# Substitutions in a minibinder against a Desulfovibrio cytidylyltransferase

The target is 3-deoxy-manno-octulosonate cytidylyltransferase from Desulfovibrio.

Target sequence: MPLPQNRSKRNMLHKGTPMRKTGKVIAIVQARLGSTRLPMKSLLCLRDVPVIDWVTRRLAQAAKLDGIMVAVPDTPLDRVLMEHLQRRGVPCVAGSEDDVLARFCLAARTADAGRVVRVCADNPLIWAGAIDRLVDFYDQGGWDYAYNHIPRNNLWPDGLGAEILSRDLLEELDAKAAQTSQREHCLNYIWDNAASFKIGTFDPEEDWLRRPELKLDMDRSDDFCRLALKPIHPDMDARDIVRVFG

Starting binder sequence: MVRELARRLGFESFEDAIEKLREIGASEKYIERLERFAEKRRELIAYQLAMQLYLALKYGIEFSEEFFEELEE

Predicted complex (target, then binder):
């Protein structure tokens, strides 16, 4: 008889390591204008390009994504963001302002995702290569959840990667997460219960990219100023990013 | 694109954003730093920062004021 965990994956037990958790790989970008630490964040411009457009344009370069969906709060302020995305032809959905986990699930369901790559809109320098490697790592290793968005137990610069999990697990989190902190920080349930999940991460292959001290995300206003003053371009690759910020 | 987004958010110009900051009671220290930064041909960055500060004050959002210490160079 298959093991209980393998029983939830029982038709795939012992079939080797084929790509598991099938279905579309969808990047879900969580974006809002009402951020407590950086209002306007997603529409602030770096080199006259809104941060949200940096994110979606750079994600569009990823070979392992089947699509992109942006999730925004259903608020009057975020209607400006929604209208911007619609003009750009970027799929988007509006959901709960406070229940970020529910909004994430709504976006994943709307996009018909089987695997979900979670992207924070405060990563304007997100790198398609980091996304593709994350998807491959997840698909090869039997992981419940994998990540390379921050230098936590890995050597990635902060802001190049993302997080990945199955739509099934995401829906399980939605059903189980009862604490406000687990709803507002939508993957906190996994970290709060880390012993119950197979959590994976990995390092960049290239020595020149193993730069965990580099902070490339836009979390606070000083991050915005620092990024805005650098000679960056929406199409720059990882080598260019390390050259500018290294 | 900054000016287009600014109009959608209710700002007519950098000067309007500065006036709004004064009306809402923003520190003259920060307003003067923004105006000085704009004089260095960085008006669009200064405009975005002015709008950001106004929105933070209007919505009671915490904002790191130390950030402006780094703009002069």
């Amino acid at each position: 008889m298959p093991l209980p965990q393998n029983r939830s994956k029982r038709n795939m037990l012992h079939k080797g390591t084929p790509m598991r958790k099938t279905g579309k790989v969808i990047a879900i970008v969580q974006a809002r204008l009402g951020s407590t630490r950086l209002p306007m964040k997603s529409l602030l411009c770096l080199r006259d390009v809104p941060v949200i457009d940096w994110v979606t344009r750079r994600l569009a370069q990823a070979a392992k994504l089947d699509g992109i969906m942006v999730a925004v709060p259903d608020t009057p302020l975020d209607r400006v963001l929604m209208e911007h995305l619609q003009r750009r032809g970027v799929p988007c959905v509006a959901g709960s302002e406070d229940d970020v986990l529910a909004r994430f699930c709504l976006a994943a369901r709307t996009a018909d995702a089987g695997r979900v790559v979670r992207v924070c809109a405060d990563n304007p320098l997100i790198w398609a290569g980091a996304i593709d490697r994350l998807v491959d790592f997840y698909d090869q290793g039997g992981w419940d959840y994998a990540y390379n968005h921050i230098p936590r137990n890995n050597l990635w610069p902060d802001g190049l990667g993302a997080e990945i999990l199955s739509r099934d697990l995401l829906e399980e989190l939605d059903a189980k997460a009862a604490q406000t902190s687990q709803r507002e920080h939508c993957l906190n349930y996994i970290w709060d219960n880390a012993a119950s999940f197979k959590i994976g991460t990995f390092d960049p292959e290239e020595d020149w990219l193993r730069r965990p001290e580099l902070k490339l995300d836009m979390d606070r206003s000083d991050d915005f100023c620092r990024l805005a003053l650098k000679p960056i371009h929406p199409d720059m690759d990882a080598r260019d990013i390390v050259r500018v910020f290294g | 694109m900054v000016r287009e987004l600014a109009r959608r958010l209710g700002f007519e110009s950098f000067e309007d954003a500065i006036e709004k900051l004064r009306e809402i009671g923003a520190s003259e220290k920060y307003i003067e730093r923004l105006e000085r930064f704009a004089e260095k041909r960085r008006e669009l960055i200064a405009y975005q920062l002015a709008m950001q500060l106004y929105l933070a004050l209007k919505y009671g959002i915490e904002f790191s004021e130390e950030f402006f210490e780094e703009l002069e160079e």

Every structure and outcome here is computed rather than measured.

Trial 1. The binder's Leu55, in helix 4, rests against the target's Met40. How would changing leucine 55 to phenylalanine affect the interaction?

Prediction: It would strengthen it, and this variant becomes the incumbent, the design to beat. Phe55 keeps Met40 and also reaches target Leu77, so the larger ring probably covers more hydrophobic surface.

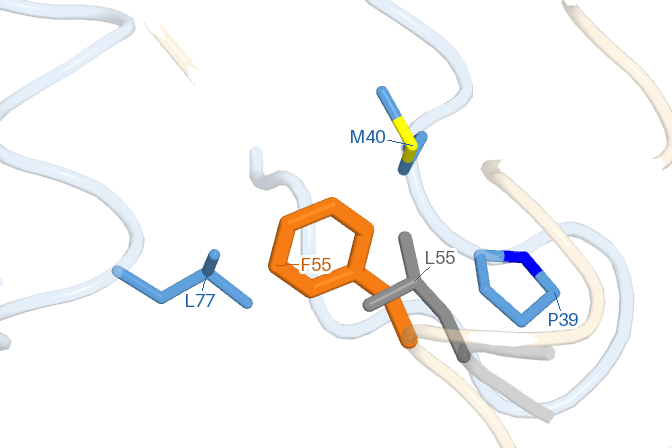
Leucine 55 to phenylalanine, with the old side chain gray, the new one orange, and target Pro39, Met40 and Leu77 blue. Dashes in these pictures mark polar contacts in a single prediction; the text counts only contacts that most of the models share.

Trial 2. Binder Gln52 touches target Pro39 and hydrogen-bonds to its backbone and to Ser221. If the incumbent takes glutamine 52 to alanine, which way does binding move?

Prediction: Sharply upward, and the substitution is kept. Ala52 gives up those bonds and sits against target Met40. Binder Tyr59 now meets target Pro76, and binder Ser64 makes a backbone hydrogen bond with target Thr36, although the binder's Met1 and Leu9 lose contacts. A smaller residue may let helix 4 settle better.

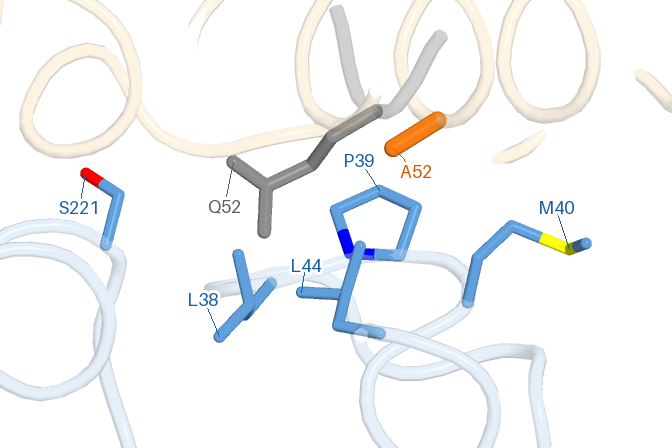
Glutamine 52 to alanine, near target Pro39, Met40 and Ser221.

Trial 3. Binder Glu70, in helix 5, forms a salt bridge with target Arg220 but lies near the negative Asp222. Is binding preserved, improved or reduced by changing glutamate 70 to alanine?

Prediction: Roughly preserved, so the incumbent stays. Ala70 contacts target Ser221 and Asp222. Losing an attraction and a repulsion together may even out.

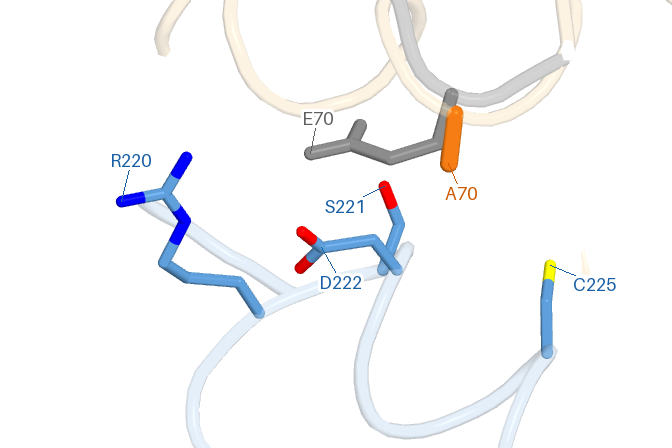
Glutamate 70 to alanine, beside target Arg220, Ser221 and Asp222.

Trial 4. Binder Phe55 spans target Met40 and Leu77. Does returning phenylalanine 55 to leucine tighten or loosen the modelled complex?

Prediction: It loosens it, and Phe55 stays. Leucine reaches only Met40, which supports the idea that the Leu77 contact matters.

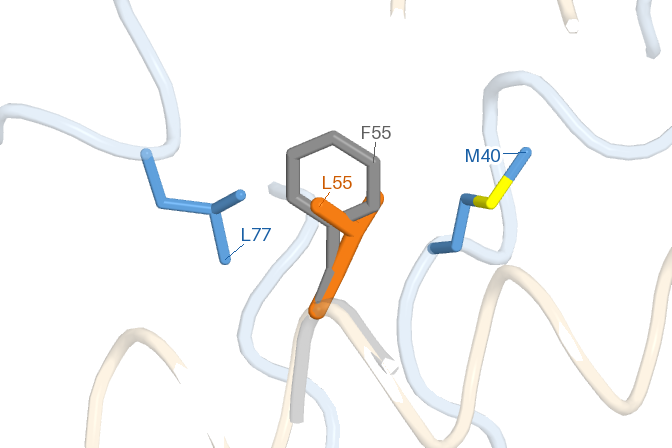
Phenylalanine 55 to leucine, with target Met40 and Leu77.

Trial 5. Binder Gln48, in helix 4, lies against target Cys45 and Phe224 and hydrogen-bonds to the Cys45 backbone. What does changing glutamine 48 to methionine do to binding?

Prediction: It impairs binding severely and is dropped. Met48 keeps both neighbours and adds target Leu44, but the hydrogen bond disappears. Extra packing apparently cannot replace it.

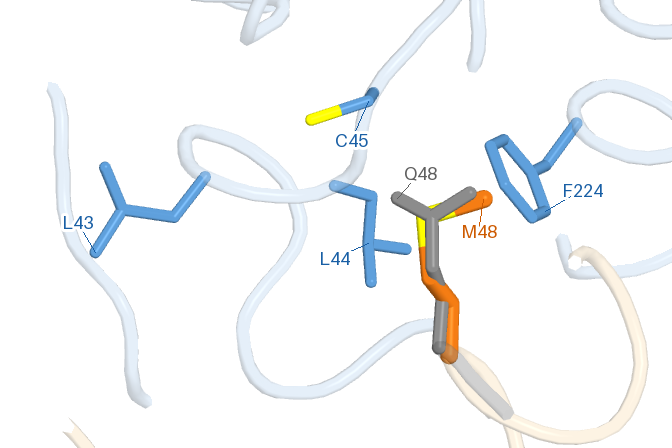
Glutamine 48 to methionine, among target Leu44, Cys45 and Phe224.

Trial 6. The binder's loop residue Phe63 touches target Pro39, while Glu66 and Glu70 in helix 5 pair with target Arg220. Is it bad news to combine phenylalanine 63 to proline, glutamate 66 to aspartate and glutamate 70 to alanine?

Prediction: No, it's good news, and all three carry forward. Pro63 still meets Pro39. Asp66 keeps the salt bridge, lies against target Arg37 and Arg220, and makes a backbone hydrogen bond to Ser221. Ala70 contacts target Ser221 and Asp222, while binder Glu69 picks up Arg220, at the price of nearing Asp222. Ala70 alone made little difference earlier, but no single substitution can be credited.

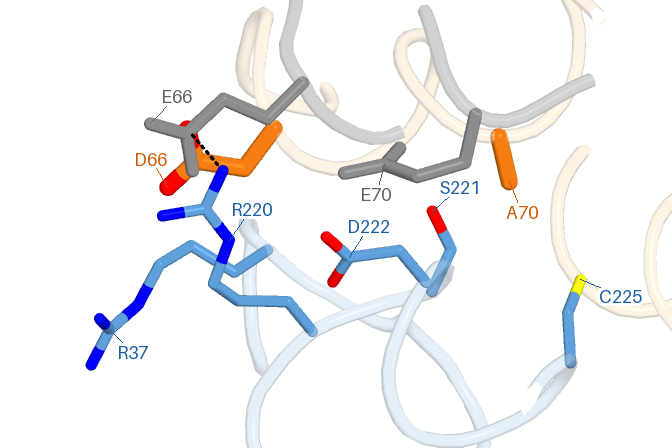
Glutamate 70 to alanine and glutamate 66 to aspartate, with target Arg37, Arg220, Ser221 and Asp222.

Trial 7. Binder Phe55 still covers target Met40 and Leu77. How would changing phenylalanine 55 to tryptophan affect the interaction?

Prediction: It likely wouldn't change it, and the incumbent stands. Trp55 extends to target Val80 as well, but phenylalanine may already capture most of what this patch offers.

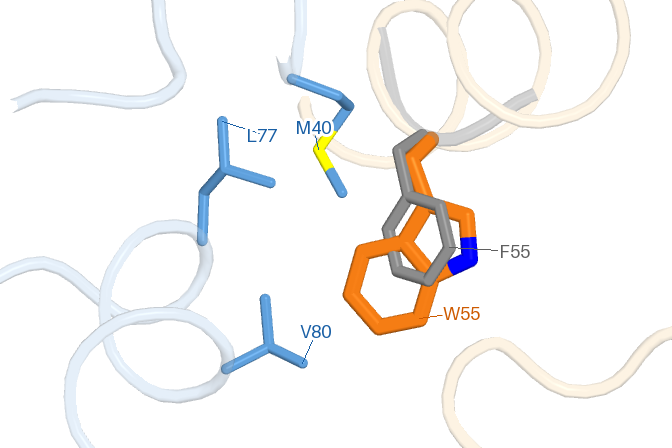
Phenylalanine 55 to tryptophan, with target Met40, Leu77 and Val80.

Trial 8. Binder Phe37, in helix 3, grazes target Cys225, Gln48 bonds to target Cys45, and Asp66 engages target Arg37, Arg220 and Ser221. Where does binding move with phenylalanine 37 to leucine, glutamine 48 to isoleucine and aspartate 66 to asparagine?

Prediction: Steeply downward, so none is kept. Leu37 has no lasting contact, Ile48 touches target Leu44 and Phe224 without the hydrogen bond, and Asn66 retains only Arg37. The lost polar interactions are plausible causes, though their shares are unknown.

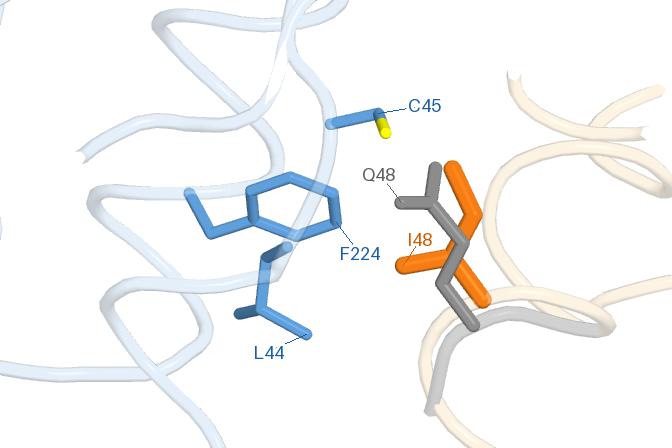
Glutamine 48 to isoleucine, with target Leu44, Cys45 and Phe224.

Trial 9. Binder Tyr59, in helix 4, leans on target Pro76 and Leu77. Is binding preserved, improved or reduced by changing tyrosine 59 to valine?

Prediction: Reduced, and Tyr59 remains. Valine only brushes Leu77 and seems too short to cover this surface.

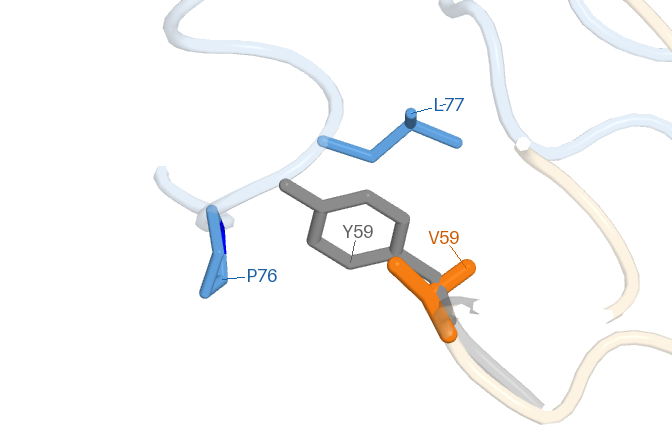
Tyrosine 59 to valine, beside target Pro76 and Leu77.

Trial 10. Back at the binder's contact with target Met40 and Leu77, does changing phenylalanine 55 to tyrosine tighten or loosen the complex?

Prediction: Neither to any clear degree, so Phe55 stays. Tyr55 touches the same residues, suggesting that the ring does the work and the hydroxyl adds little.

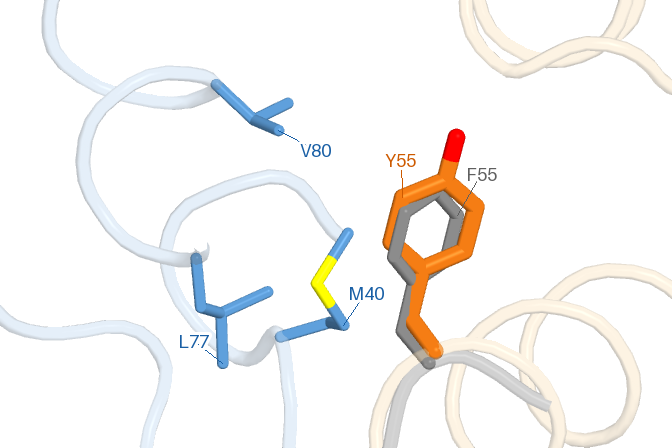
Phenylalanine 55 to tyrosine, with target Met40, Leu77 and Val80.

Trial 11. Binder Ala56, in helix 4, sits against target Pro39. What does changing alanine 56 to leucine do to binding?

Prediction: It greatly impairs binding, and alanine is retained. Leu56 adds target Gly34, but binder Ile61 loses target Gly34 and Thr36, and binder Phe67 trades target Leu38 for Arg37. The added bulk probably displaces its neighbours from this target loop.

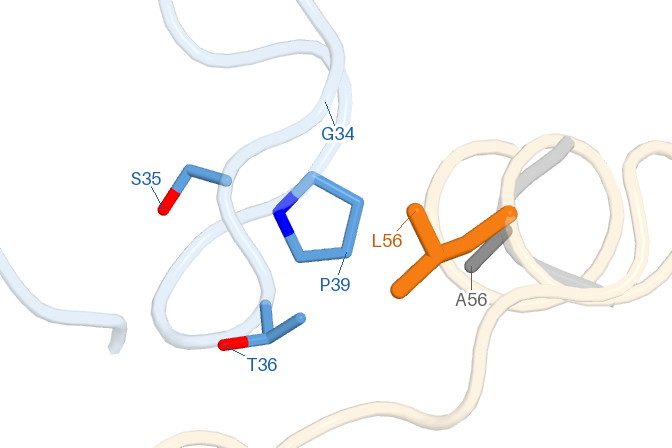
Alanine 56 to leucine, near target Gly34, Thr36 and Pro39.

Trial 12. Binder Ile45, in helix 4, contacts target Phe224, Ala228 and Leu229. Binder Pro63 meets target Pro39, and Asp66 pairs with target Arg220. Is it bad news to combine isoleucine 45 to tyrosine, proline 63 to isoleucine and aspartate 66 to serine?

Prediction: Yes, it's bad news, and the incumbent holds. Tyr45 keeps its neighbours and adds a hydrogen bond to the Ala228 backbone, Ile63 still meets Pro39, and Ser66 retains only the backbone bond to target Ser221. The missing salt bridge may be responsible, but this trial cannot isolate it.

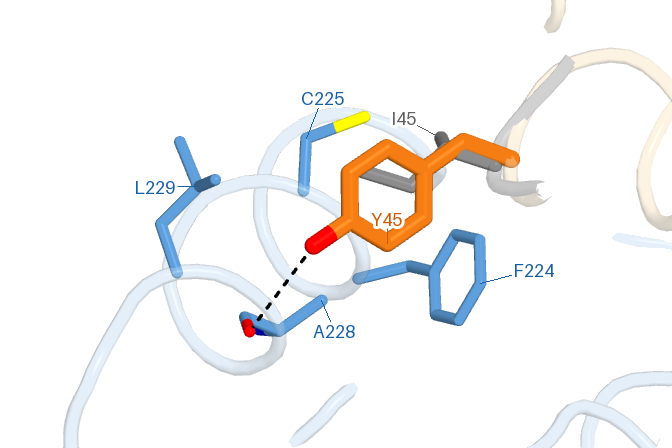
Isoleucine 45 to tyrosine, with target Phe224, Ala228 and Leu229.

Trial 13. The binder's loop residue Glu62 only skims target Thr36. How would changing glutamate 62 to arginine affect the interaction?

Prediction: It likely wouldn't change it, and Glu62 stays. Arginine is just as peripheral, which may be why reversing the charge matters so little.

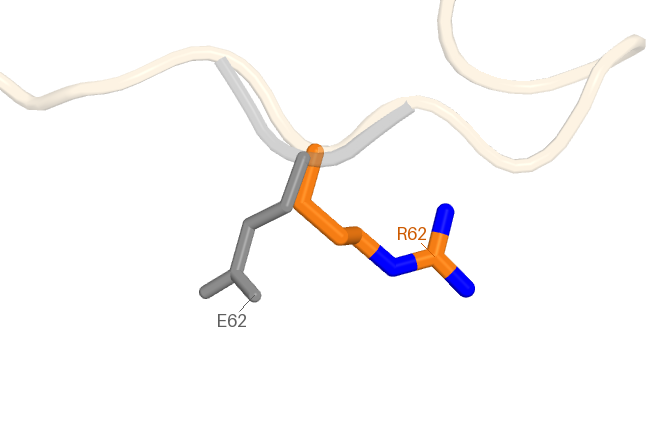
Glutamate 62 to arginine, with no target residue near enough to show.

Trial 14. Binder Val2, in the opening loop, touches target Cys45 and makes a backbone hydrogen bond to Asp48. If the incumbent takes valine 2 to asparagine, which way does binding move?

Prediction: Upward, most likely, making a new incumbent. Asn2 leaves Cys45 and hydrogen-bonds to the Asp48 backbone. Binder Leu5 gains target Pro50 and binder Ile45 gains target Cys225, while binder Met1 stops packing against Asp48. The amide may seat this end of the chain more favorably.

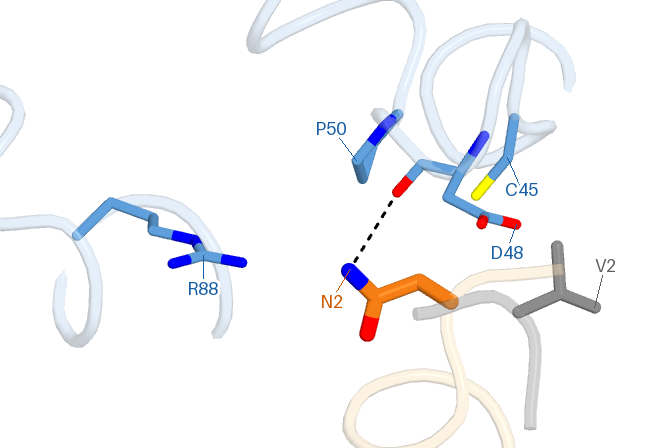
Valine 2 to asparagine, near target Cys45, Asp48 and Pro50.

Trial 15. Binder Ala52 touches target Pro39 and Met40. In helix 5, Phe67 covers target Arg37, Leu38 and Pro39, and Ala70 meets target Ser221 and Asp222. Do alanine 52 to threonine, phenylalanine 67 to serine and alanine 70 to tyrosine together tighten or loosen the complex?

Prediction: They loosen it greatly and are discarded. Thr52 adds target Leu44, Ser67 hydrogen-bonds to the Arg37 backbone, and Tyr70 bonds to target Arg220. However, the Phe67 packing disappears, and binder positions 66 and 67 lose their backbone bonds to Ser221. Both the missing ring and crowding could contribute.

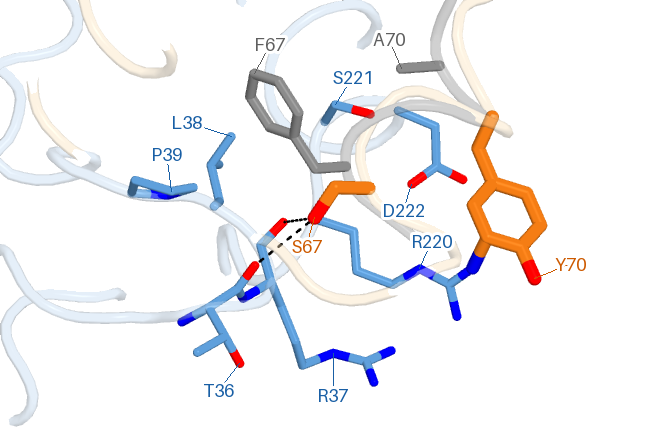
Phenylalanine 67 to serine and alanine 70 to tyrosine, with target Arg37, Leu38, Pro39, Arg220 and Asp222.

The best design overall comes from trial 14 and is predicted to bind far better than the start. It carries Asn2, Ala52, Phe55, Pro63, Asp66 and Ala70.

Final binder sequence: MNRELARRLGFESFEDAIEKLREIGASEKYIERLERFAEKRRELIAYQLAMALYFALKYGIEPSEDFFEALEE

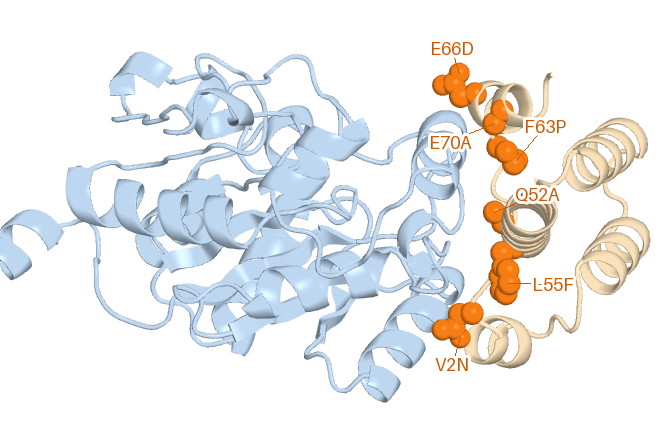
The final complex, with the target pale blue, the binder pale orange, and side chains that differ from the start as orange spheres.

What does this target want from a binder? Along helix 4, the predictions favor small residues at 52 and 56, facing the target loop around Pro39, and aromatic rings at 55 and 59, covering target Met40, Pro76 and Leu77. Phenylalanine, tyrosine and tryptophan serve about equally at 55. They also favor amides at 48 and 2, which hydrogen-bond to the target backbone at Cys45 and Asp48.

With less certainty, because the evidence comes from combined substitutions, they favor aspartate at 66 beside target Arg220, phenylalanine at 67 over target Arg37 to Pro39, and a hydrophobic residue at 45 against target Phe224 and Leu229. They argue against bulk at 52 or 56, smaller aliphatic residues at 55 or 59, and trading the hydrogen bond of Gln48 for hydrophobic contact.